# Changing a nanobody against a DUF2087 domain-containing protein

The target is a DUF2087 domain-containing protein from Spirochaetota.

Target sequence: MTFMENVENLKTIVNSDGIIIRWPKKKEEKRAVLEYLITKFEKGCKYSELEVNLIIKKWHSFGDHSLLRRELYDAFLMDRSPDCSEYWVHETE

Starting nanobody, numbered sequentially along the chain: QVQLQESGGGLVQAGGSLRLSCAASGNTSGLGFMGWYRQAPGKEREFVAAILRGGMTIYADSVKGRFTISRDNAKNTVYLQMNSLKPEDTAVYYCASGGTKYWGQGTQVTVSS

Predicted complex (target, then binder):
Amino acid sequence: MTFMENVENLKTIVNSDGIIIRWPKKKEEKRAVLEYLITKFEKGCKYSELEVNLIIKKWHSFGDHSLLRRELYDAFLMDRSPDCSEYWVHETE
Amino acid sequence: QVQLQESGGGLVQAGGSLRLSCAASGNTSGLGFMGWYRQAPGKEREFVAAILRGGMTIYADSVKGRFTISRDNAKNTVYLQMNSLKPEDTAVYYCASGGTKYWGQGTQVTVSS
Repeated sequence: MTFMENVENLKTIVNSDGIIIRWPKKKEEKRAVLEYLITKFEKGCKYSELEVNLIIKKWHSFGDHSLLRRELYDAFLMDRSPDCSEYWVHETE
Repeated sequence: QVQLQESGGGLVQAGGSLRLSCAASGNTSGLGFMGWYRQAPGKEREFVAAILRGGMTIYADSVKGRFTISRDNAKNTVYLQMNSLKPEDTAVYYCASGGTKYWGQGTQVTVSS
């Protein structure tokens, strides 16, 4: 049941072009969006905030890259330097 | 310590094409994002196009369909194929990486009407 619900929910959140078209309310859906979004970043690379924003802007359509960038950090999917000059995909220990 | 060197600029008539190159050298192992910005006289630098190490591309709306960015990872070189050039594309084109931490010196592109 959850598999079919996840497919149905993703269709209303991520369109056929792979674009995130809304920020969902449910916690599990938020996590799924972020897990999808982090796949657009390459491990082992460092990004500036500008570069992170450019990637996020490519993959969503509701105009809130700052929200998504913060959510990636808060979800421990993306790390950053203390001065926010560098970002990178979180590597599991 | 990354050095970026642009080449391929020049004068071209409207409707023409140019191909810019940006060779990167130095400690490039952590740089996944390479791109192009441009600056026309009296204006702010603006984003043009970028490519990630894995090949994902991002374009400014003003150049979509006319410009193509590509990357040769073995040569640490990024290319910008500029087709259907317009006078509005006249600018100094800068290669950038590391979140614009590293910049080339720029190459002039002039598109005559």

All structures and binding effects here are computed, and only experiments could confirm them.

## Mutant 1

Applied to the starting nanobody, p.Arg53Gly/p.Thr57Val/p.Ile58Leu/p.Ser97Asn is predicted to be severely damaging. In the starting design's CDR2, Arg53 forms a salt bridge with target Glu42, Thr57 bonds through its backbone to target Lys58, and Ile58 rests against target Leu54 and Ile55. Ser97, in CDR3, only grazes target Glu51. Glycine cannot supply the salt bridge, but the mutant has no reliable placement and the four changes cannot be judged separately.

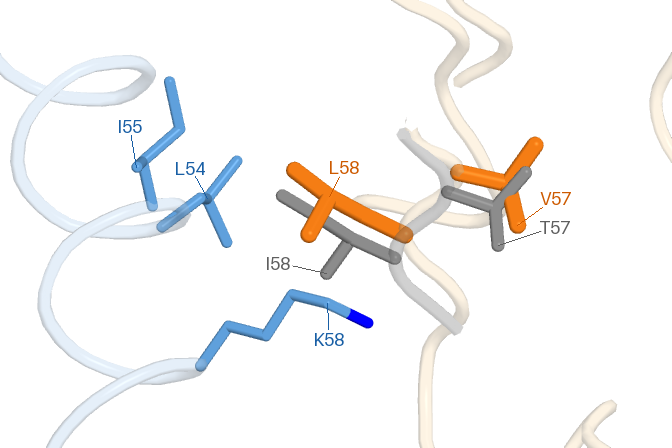
The p.Ile58Leu and p.Thr57Val changes near target Leu54, Ile55 and Lys58, with old side chains gray, new ones orange and target residues blue. The close-ups each come from a single predicted structure, whose polar contacts are dashed; the text goes by what most predictions agree on, which may be fewer bonds.

## Mutant 2

The prediction for p.Gly32Asp/p.Arg53Gly/p.Ile58Val/p.Gly99Ala is severely damaging too. The binder again gives up Arg53, while valine shortens the hydrophobic side chain at 58. Side chains also appear at Gly32, which skims target Cys45, and Gly99, whose backbone bonds to target Glu51. Lost contacts or crowding could be responsible, but the modelled complex is too uncertain to tell.

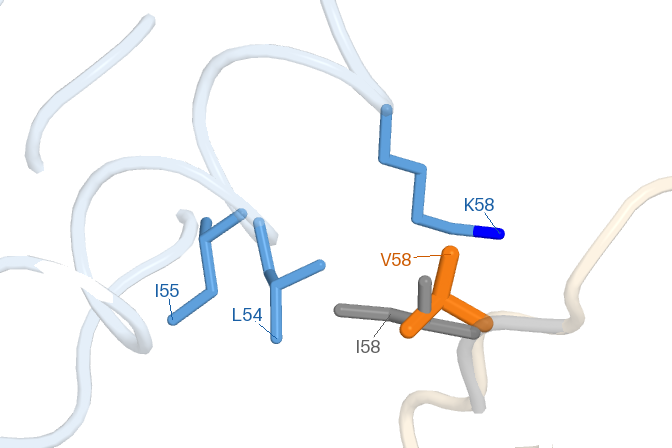
The p.Ile58Val change on the earlier pose, beside target Leu54, Ile55 and Lys58.

## Mutant 3

Combining p.Gly30Arg/p.Gly54Pro/p.Gly98Val/p.Thr100Pro is predicted to be damaging. The nanobody adopts a different pose, in which its CDR1 residue 30 bonds to target Lys58 instead of Lys46. Proline, which lacks a backbone NH, loses the bond that binder Gly54 made to target Glu42. In CDR3, Val98 lies against target Glu51, Leu54 and Ile55, while Pro100 is as marginal as the threonine was. The added packing apparently fails to compensate.

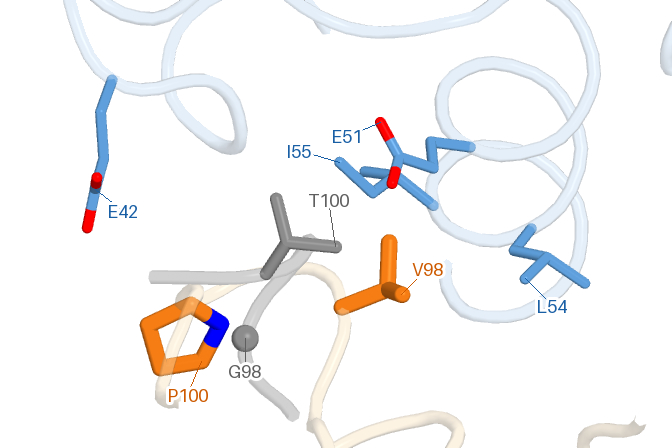
The p.Gly98Val and p.Thr100Pro changes near target Glu42, Glu51, Leu54 and Ile55, with the old binder overlaid.

## Mutant 4

With p.Phe33Tyr/p.Ile58Gln/p.Gly99Ser, the predicted effect is severely damaging. Binder Phe33, in CDR1, covers target Tyr47, Glu51, Leu54 and Ile55, and binder Ile58 shares the last two. Glutamine at 58 may suit this largely hydrophobic patch poorly, and serine at 99 may disturb the backbone bond to target Glu51. No dependable pose emerges to test either idea.

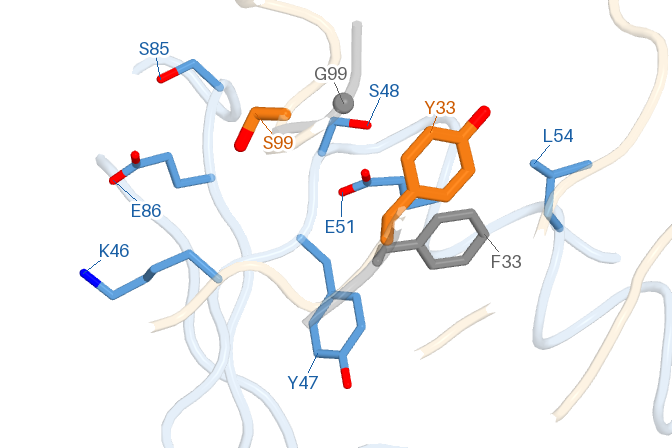
The p.Phe33Tyr and p.Gly99Ser changes near target Lys46, Tyr47, Glu51 and Leu54.

## Mutant 5

The single change p.Gly98Ser is predicted to be tolerated, with no clear gain or loss. Binder Gly98 only brushes target Ser48 and Glu51, and serine is similarly loose beside target Lys46 and Glu51. The salt bridge from binder Arg53 to target Glu42 disappears, suggesting that it is not essential. The starting nanobody remains the best design so far.

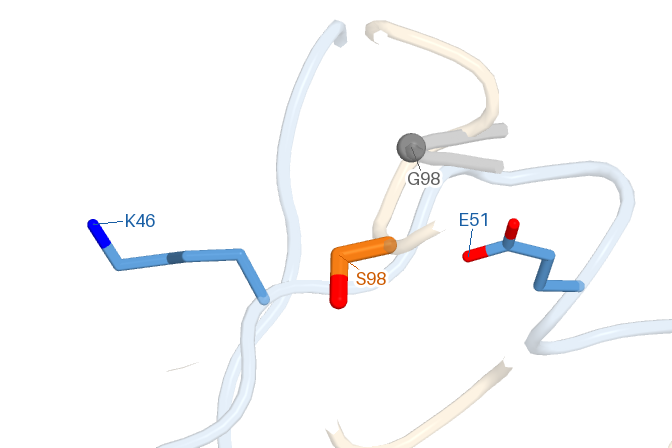
The p.Gly98Ser change beside target Lys46 and Glu51.

## Mutant 6

The set p.Phe33Leu/p.Gly54Ser/p.Ser97Lys is predicted to be advantageous. The pose shifts, and binder Leu33 sits against target Cys45 and Tyr47 while its backbone bonds to target Glu42. Binder Ser54 keeps only a faint contact with that glutamate, and Lys97 has no lasting partner.

The framework adjusts too. Binder Tyr37 leaves target Leu50 and hydrogen-bonds to target Glu51, which binder Gly99 releases, while binder Phe47 gains contact with both target residues. The benefit may come from this reseating as a whole. All three changes are carried forward in the best design so far.

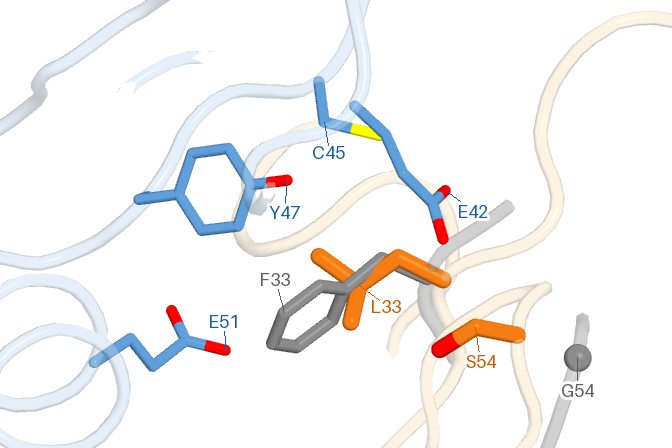
The p.Phe33Leu and p.Gly54Ser changes near target Glu42, Cys45, Tyr47 and Glu51, with the old binder overlaid.

## Mutant 7

Adding p.Gly30Lys/p.Arg53Lys/p.Gly98Leu/p.Thr100Val is predicted to be severely damaging. In the best design so far, binder Gly98 and Thr100 both pair with the backbone of target Lys46, and the Arg53 backbone bonds to target Glu42. These links vanish as the pose shifts, along with the new hydrogen bonds from binder Leu33 and Tyr37.

Binder position 30, previously free, now puts a positive charge near target Lys46, which is probably unfavorable. Binder Leu98 gains contacts around target Leu50, Glu51 and Leu54, and Lys97 forms a salt bridge with that glutamate, but these seem poor substitutes.

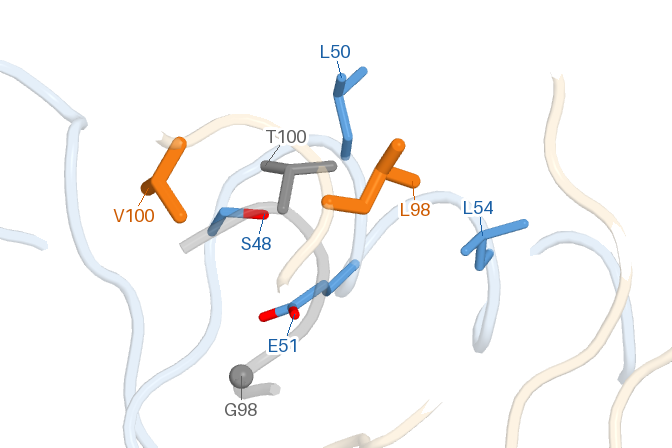
The p.Gly98Leu and p.Thr100Val changes near target Ser48, Leu50, Glu51 and Leu54, with the old binder overlaid.

## Mutant 8

A severely damaging effect is predicted for p.Gly30Pro/p.Leu33Met/p.Ser54Ala/p.Gly99Gln. Of the binder residues replaced, only Leu33 is firmly engaged, at target Glu42, Cys45 and Tyr47. Exchanging two glycines could also restrict the shapes available to CDR1 and CDR3. The mutant cannot be placed with confidence, so the cause stays open.

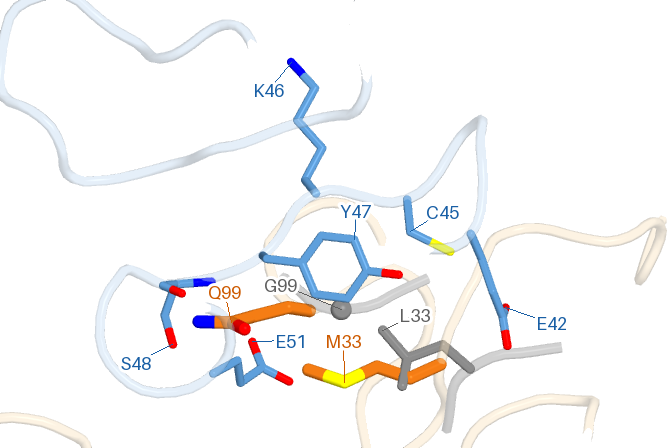
The p.Leu33Met and p.Gly99Gln changes on the earlier pose, near target Glu42, Cys45, Lys46, Tyr47 and Glu51.

## Mutant 9

On its own, the reversion p.Leu33Phe is predicted to be damaging. The ring meets target Tyr47, Glu51 and Ile55, but the position loses target Cys45 and its backbone bond to Glu42. Binder Ser54 and Gly99 regain backbone bonds seen in the starting design, while Phe47 withdraws from target Leu50 and Glu51. Position 33 thus appears to steer the pose, and leucine probably contributed to the gain in mutant 6.

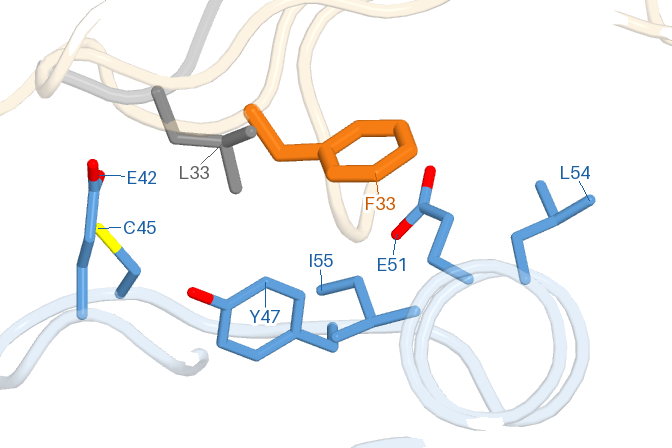
The p.Leu33Phe change among target Glu42, Cys45, Tyr47, Glu51 and Ile55.

## Mutant 10

Removing a hydroxyl with p.Ser54Ala is predicted to be damaging. Serine and alanine at this CDR2 position both make only glancing contact with target Glu42, so the contacts do not explain the loss.

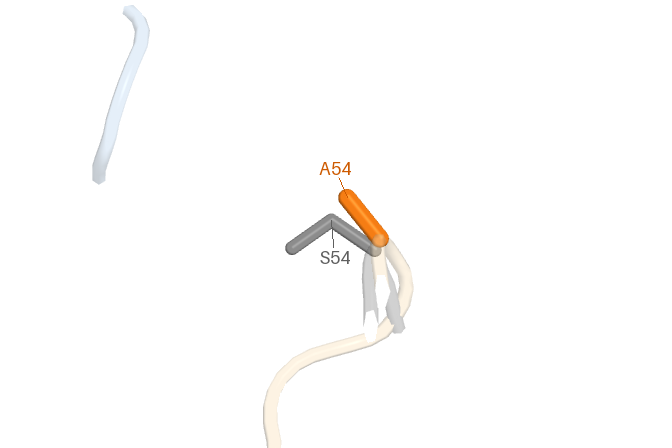
The p.Ser54Ala change, with no target residue close enough to be drawn.

## Mutant 11

For p.Leu52Thr/p.Arg53Val/p.Met56Leu/p.Gly98Arg, the prediction is severely damaging, and no trustworthy pose is found. Binder Leu52 is loosely engaged, but the other three have definite roles: Arg53 bonds through its backbone to target Glu42, Met56 lies across target Ile55, Lys58 and Trp59, and Gly98 pairs with target Lys46. Disturbing any of these could account for the result.

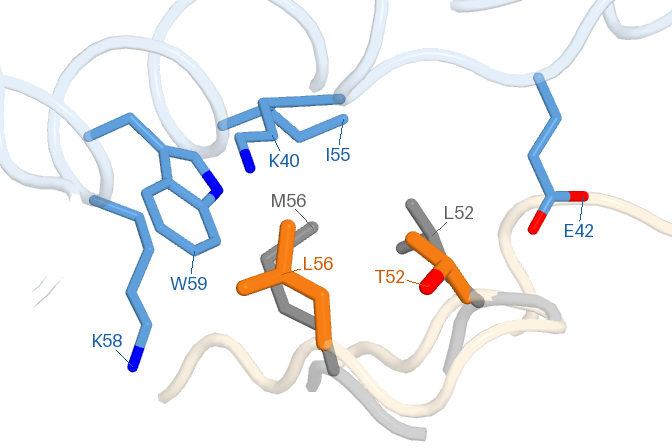
The p.Met56Leu and p.Leu52Thr changes near target Lys40, Glu42, Ile55, Lys58 and Trp59.

## Mutant 12

Alone, p.Gly98Leu is predicted to be severely damaging, leaving the complex without a credible arrangement. The backbone bond between binder Gly98 and target Lys46 may depend on a close approach or a loop shape that glycine allows. This change could have been enough to cause the loss in mutant 7.

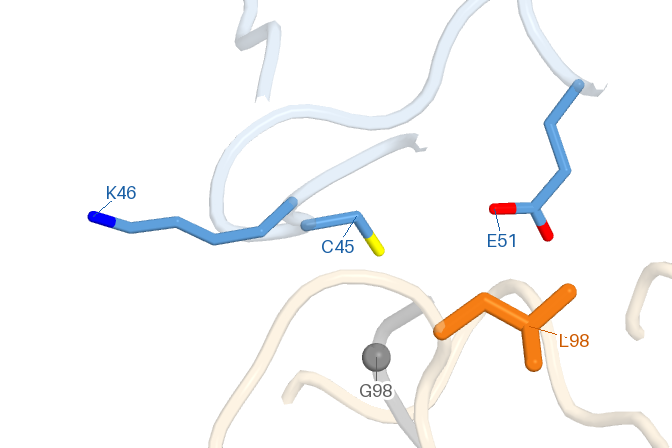
The p.Gly98Leu change on the earlier pose, beside target Cys45, Lys46 and Glu51.

## Mutant 13

In CDR1, p.Leu31Phe is predicted to be tolerated and essentially neutral. Binder Leu31 rests on target Gly44, whereas phenylalanine finds no stable contact, so that packing seems to contribute little. Leucine is retained.

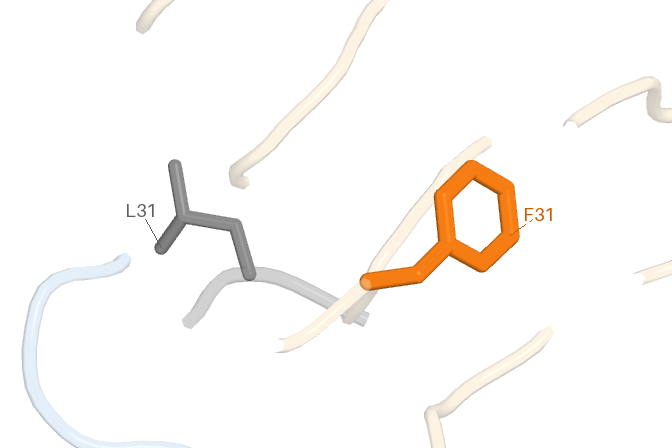
The p.Leu31Phe change with the old binder overlaid and no target residue close enough to be drawn.

## Mutant 14

The CDR3 change p.Thr100Gln is predicted to be advantageous. The binder keeps its backbone pairing with target Lys46 but gives up threonine's side-chain bonds to the Lys46 backbone and target Glu86. Glutamine instead lies along target Ser48 and bonds to the backbone of target Ser85. Its longer polar side chain probably spans this surface better. Gln100 joins the best design so far.

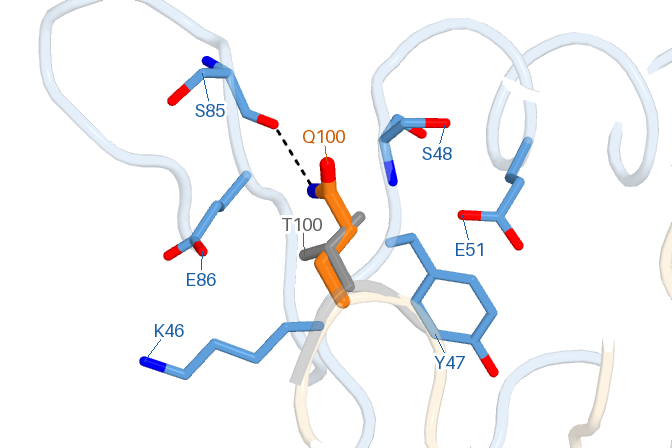
The p.Thr100Gln change near target Lys46, Ser48, Ser85 and Glu86.

## Mutant 15

In this background, p.Gly98Ser is predicted to be severely damaging. The binder's backbone pairing with target Lys46 gives way to a bond from the serine side chain, and the pose shifts. Binder Leu33 loses target Glu42 and Cys45, and Tyr37 loses its bond to target Glu51, despite new contacts from CDR2 to target Glu42.

The same change was neutral in mutant 5, when position 98 had no backbone pairing to lose. What a position tolerates appears to depend on the pose.

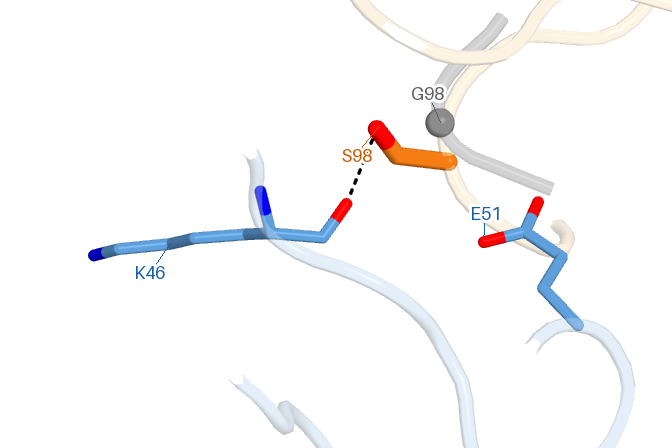
The p.Gly98Ser change beside target Lys46 and Glu51, with the old binder overlaid.

## Mutant 16

Introducing p.Gly99Arg is predicted to be severely damaging. Binder Gly99 only skims target Lys46 and Glu51, but it sits between the two residues that pair with Lys46. Arginine might crowd this stretch or repel the lysine, although the mutant's placement is too uncertain to show either.

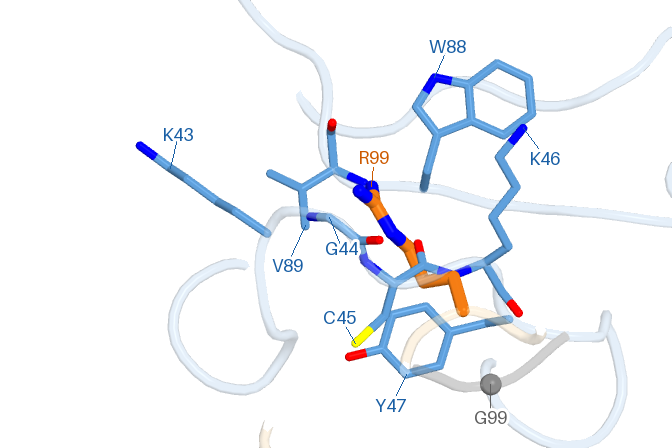
The p.Gly99Arg change on the earlier pose, near target Lys43, Gly44, Cys45, Lys46 and Tyr47.

## Mutant 17

Together, p.Leu33Phe/p.Leu52Thr/p.Gln100Gly are predicted to be severely damaging. The pose shifts and binder Phe33 returns to its original patch of target Tyr47, Glu51, Leu54 and Ile55. Binder Gly100 holds none of glutamine's contacts, and Tyr37 and Phe47 release target Glu51. Binder Thr52 and Ser54 gain hydrogen bonds to target Glu42, but these apparently cannot offset the losses in CDR3 and the framework.

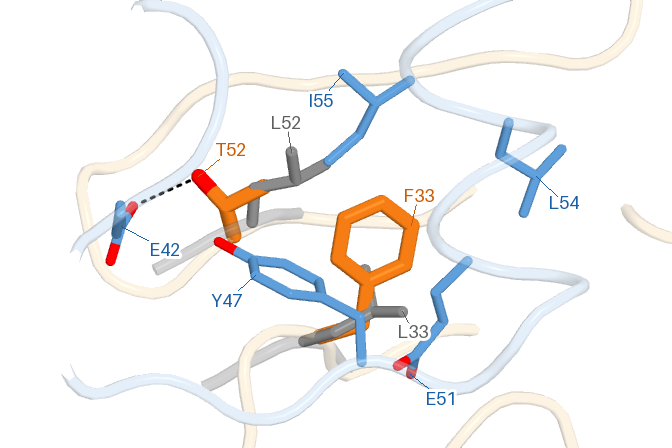
The p.Leu33Phe and p.Leu52Thr changes near target Glu42, Tyr47, Glu51, Leu54 and Ile55, with the old binder overlaid.

## Mutant 18

The combination p.Leu33Tyr/p.Leu52Phe/p.Thr57Gln/p.Tyr59Phe is predicted to be advantageous. Binder Tyr33 keeps leucine's contacts with target Glu42, Cys45 and Tyr47 and adds a hydrogen bond to target Glu51. Its hydroxyl may explain why this ring fits where phenylalanine fared poorly. Binder Phe52 settles against target Glu42, Tyr47 and Ile55, where leucine made only light contact.

Binder Gln57 preserves the backbone bond to target Lys58, and Phe59 stays marginal beside target Leu54. Some packing is lost elsewhere, including that of binder Met56 against target Ile55. Positions 33 and 52 are plausible contributors, but neither change is isolated. All four enter the best design so far.

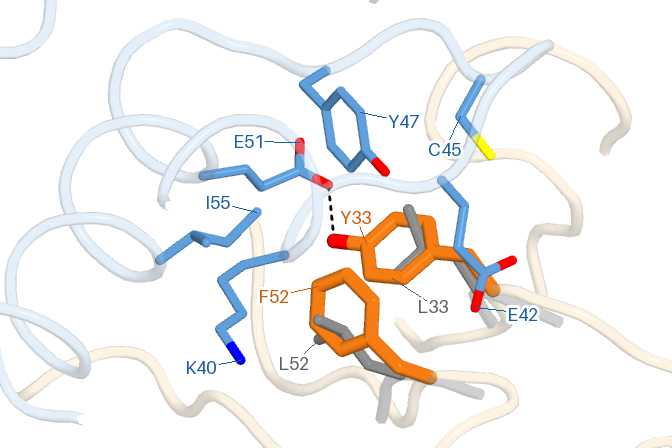
The p.Leu33Tyr and p.Leu52Phe changes near target Glu42, Cys45, Tyr47, Glu51 and Ile55.

## Mutant 19

The changes p.Tyr33Phe/p.Gly98Gln/p.Lys101Tyr are predicted to be severely damaging. They remove the hydroxyl that can bond to target Glu51, add bulk where the binder pairs with target Lys46, and replace the lysine that bonds to the backbone of target Gly44. No convincing pose results. This agrees with earlier losses at binder positions 33 and 98 without apportioning the blame.

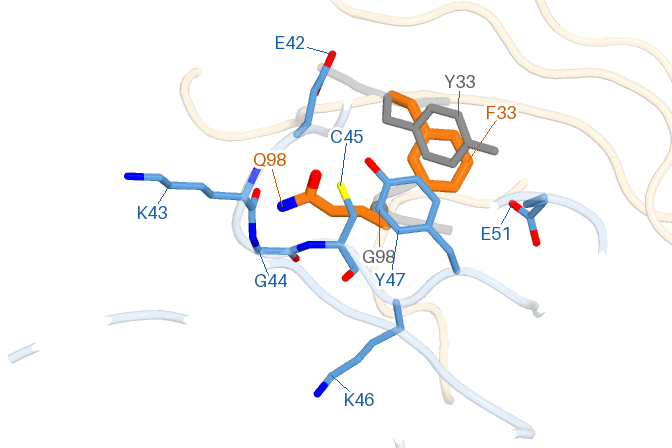
The p.Tyr33Phe and p.Gly98Gln changes on the earlier pose, near target Glu42, Cys45, Lys46, Tyr47 and Glu51.

## What this target wants from a binder

The best design overall is mutant 18, which carries p.Phe33Tyr/p.Leu52Phe/p.Gly54Ser/p.Thr57Gln/p.Tyr59Phe/p.Ser97Lys/p.Thr100Gln relative to the start. It is predicted to bind far better than the starting nanobody, with a confidently modelled interface.

Final sequence: QVQLQESGGGLVQAGGSLRLSCAASGNTSGLGYMGWYRQAPGKEREFVAAIFRSGMQIFADSVKGRFTISRDNAKNTVYLQMNSLKPEDTAVYYCAKGGQKYWGQGTQVTVSS

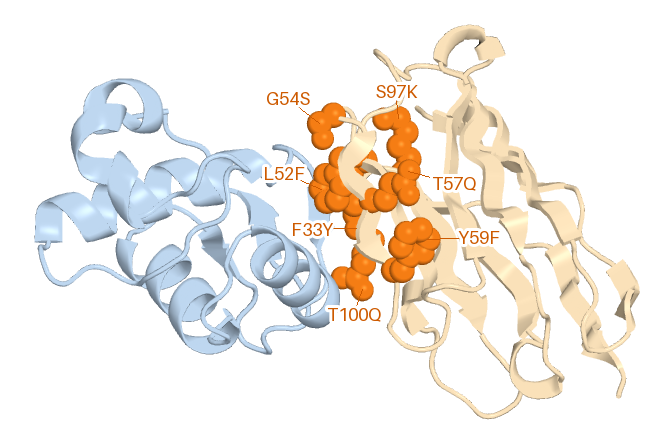
The whole final complex, with the target pale blue, the binder pale orange and side chains that differ from the start as orange spheres.

The predictions favor a CDR3 that lies closely along the target backbone. Binder Gly98 and Gln100 pair with target Lys46, while the long polar side chains of Gln100 and Lys101 reach the backbone of target Ser85 and Gly44, respectively.

At binder position 33, they favor a residue that rests against target Cys45 and Tyr47 while its backbone bonds to target Glu42. Leucine does this, and tyrosine also joins framework Tyr37 in hydrogen-bonding to target Glu51. Binder Arg53 holds target Glu42 through its backbone, without the original salt bridge.

Around the target helix, the favored side chains are hydrophobic. Binder Phe47, Phe52 and Ile58 between them cover target Leu54 and Ile55, and binder Met56 lies on target Lys58 and Trp59, next to the backbone bond from binder Gln57.

In this pose, the predictions argue against replacing binder Gly98, even with serine, and against arginine at 99, phenylalanine at 33 and alanine at 54. New contacts are a poor guide when they come with a shift that breaks the backbone bonds to target Glu42 and Lys46.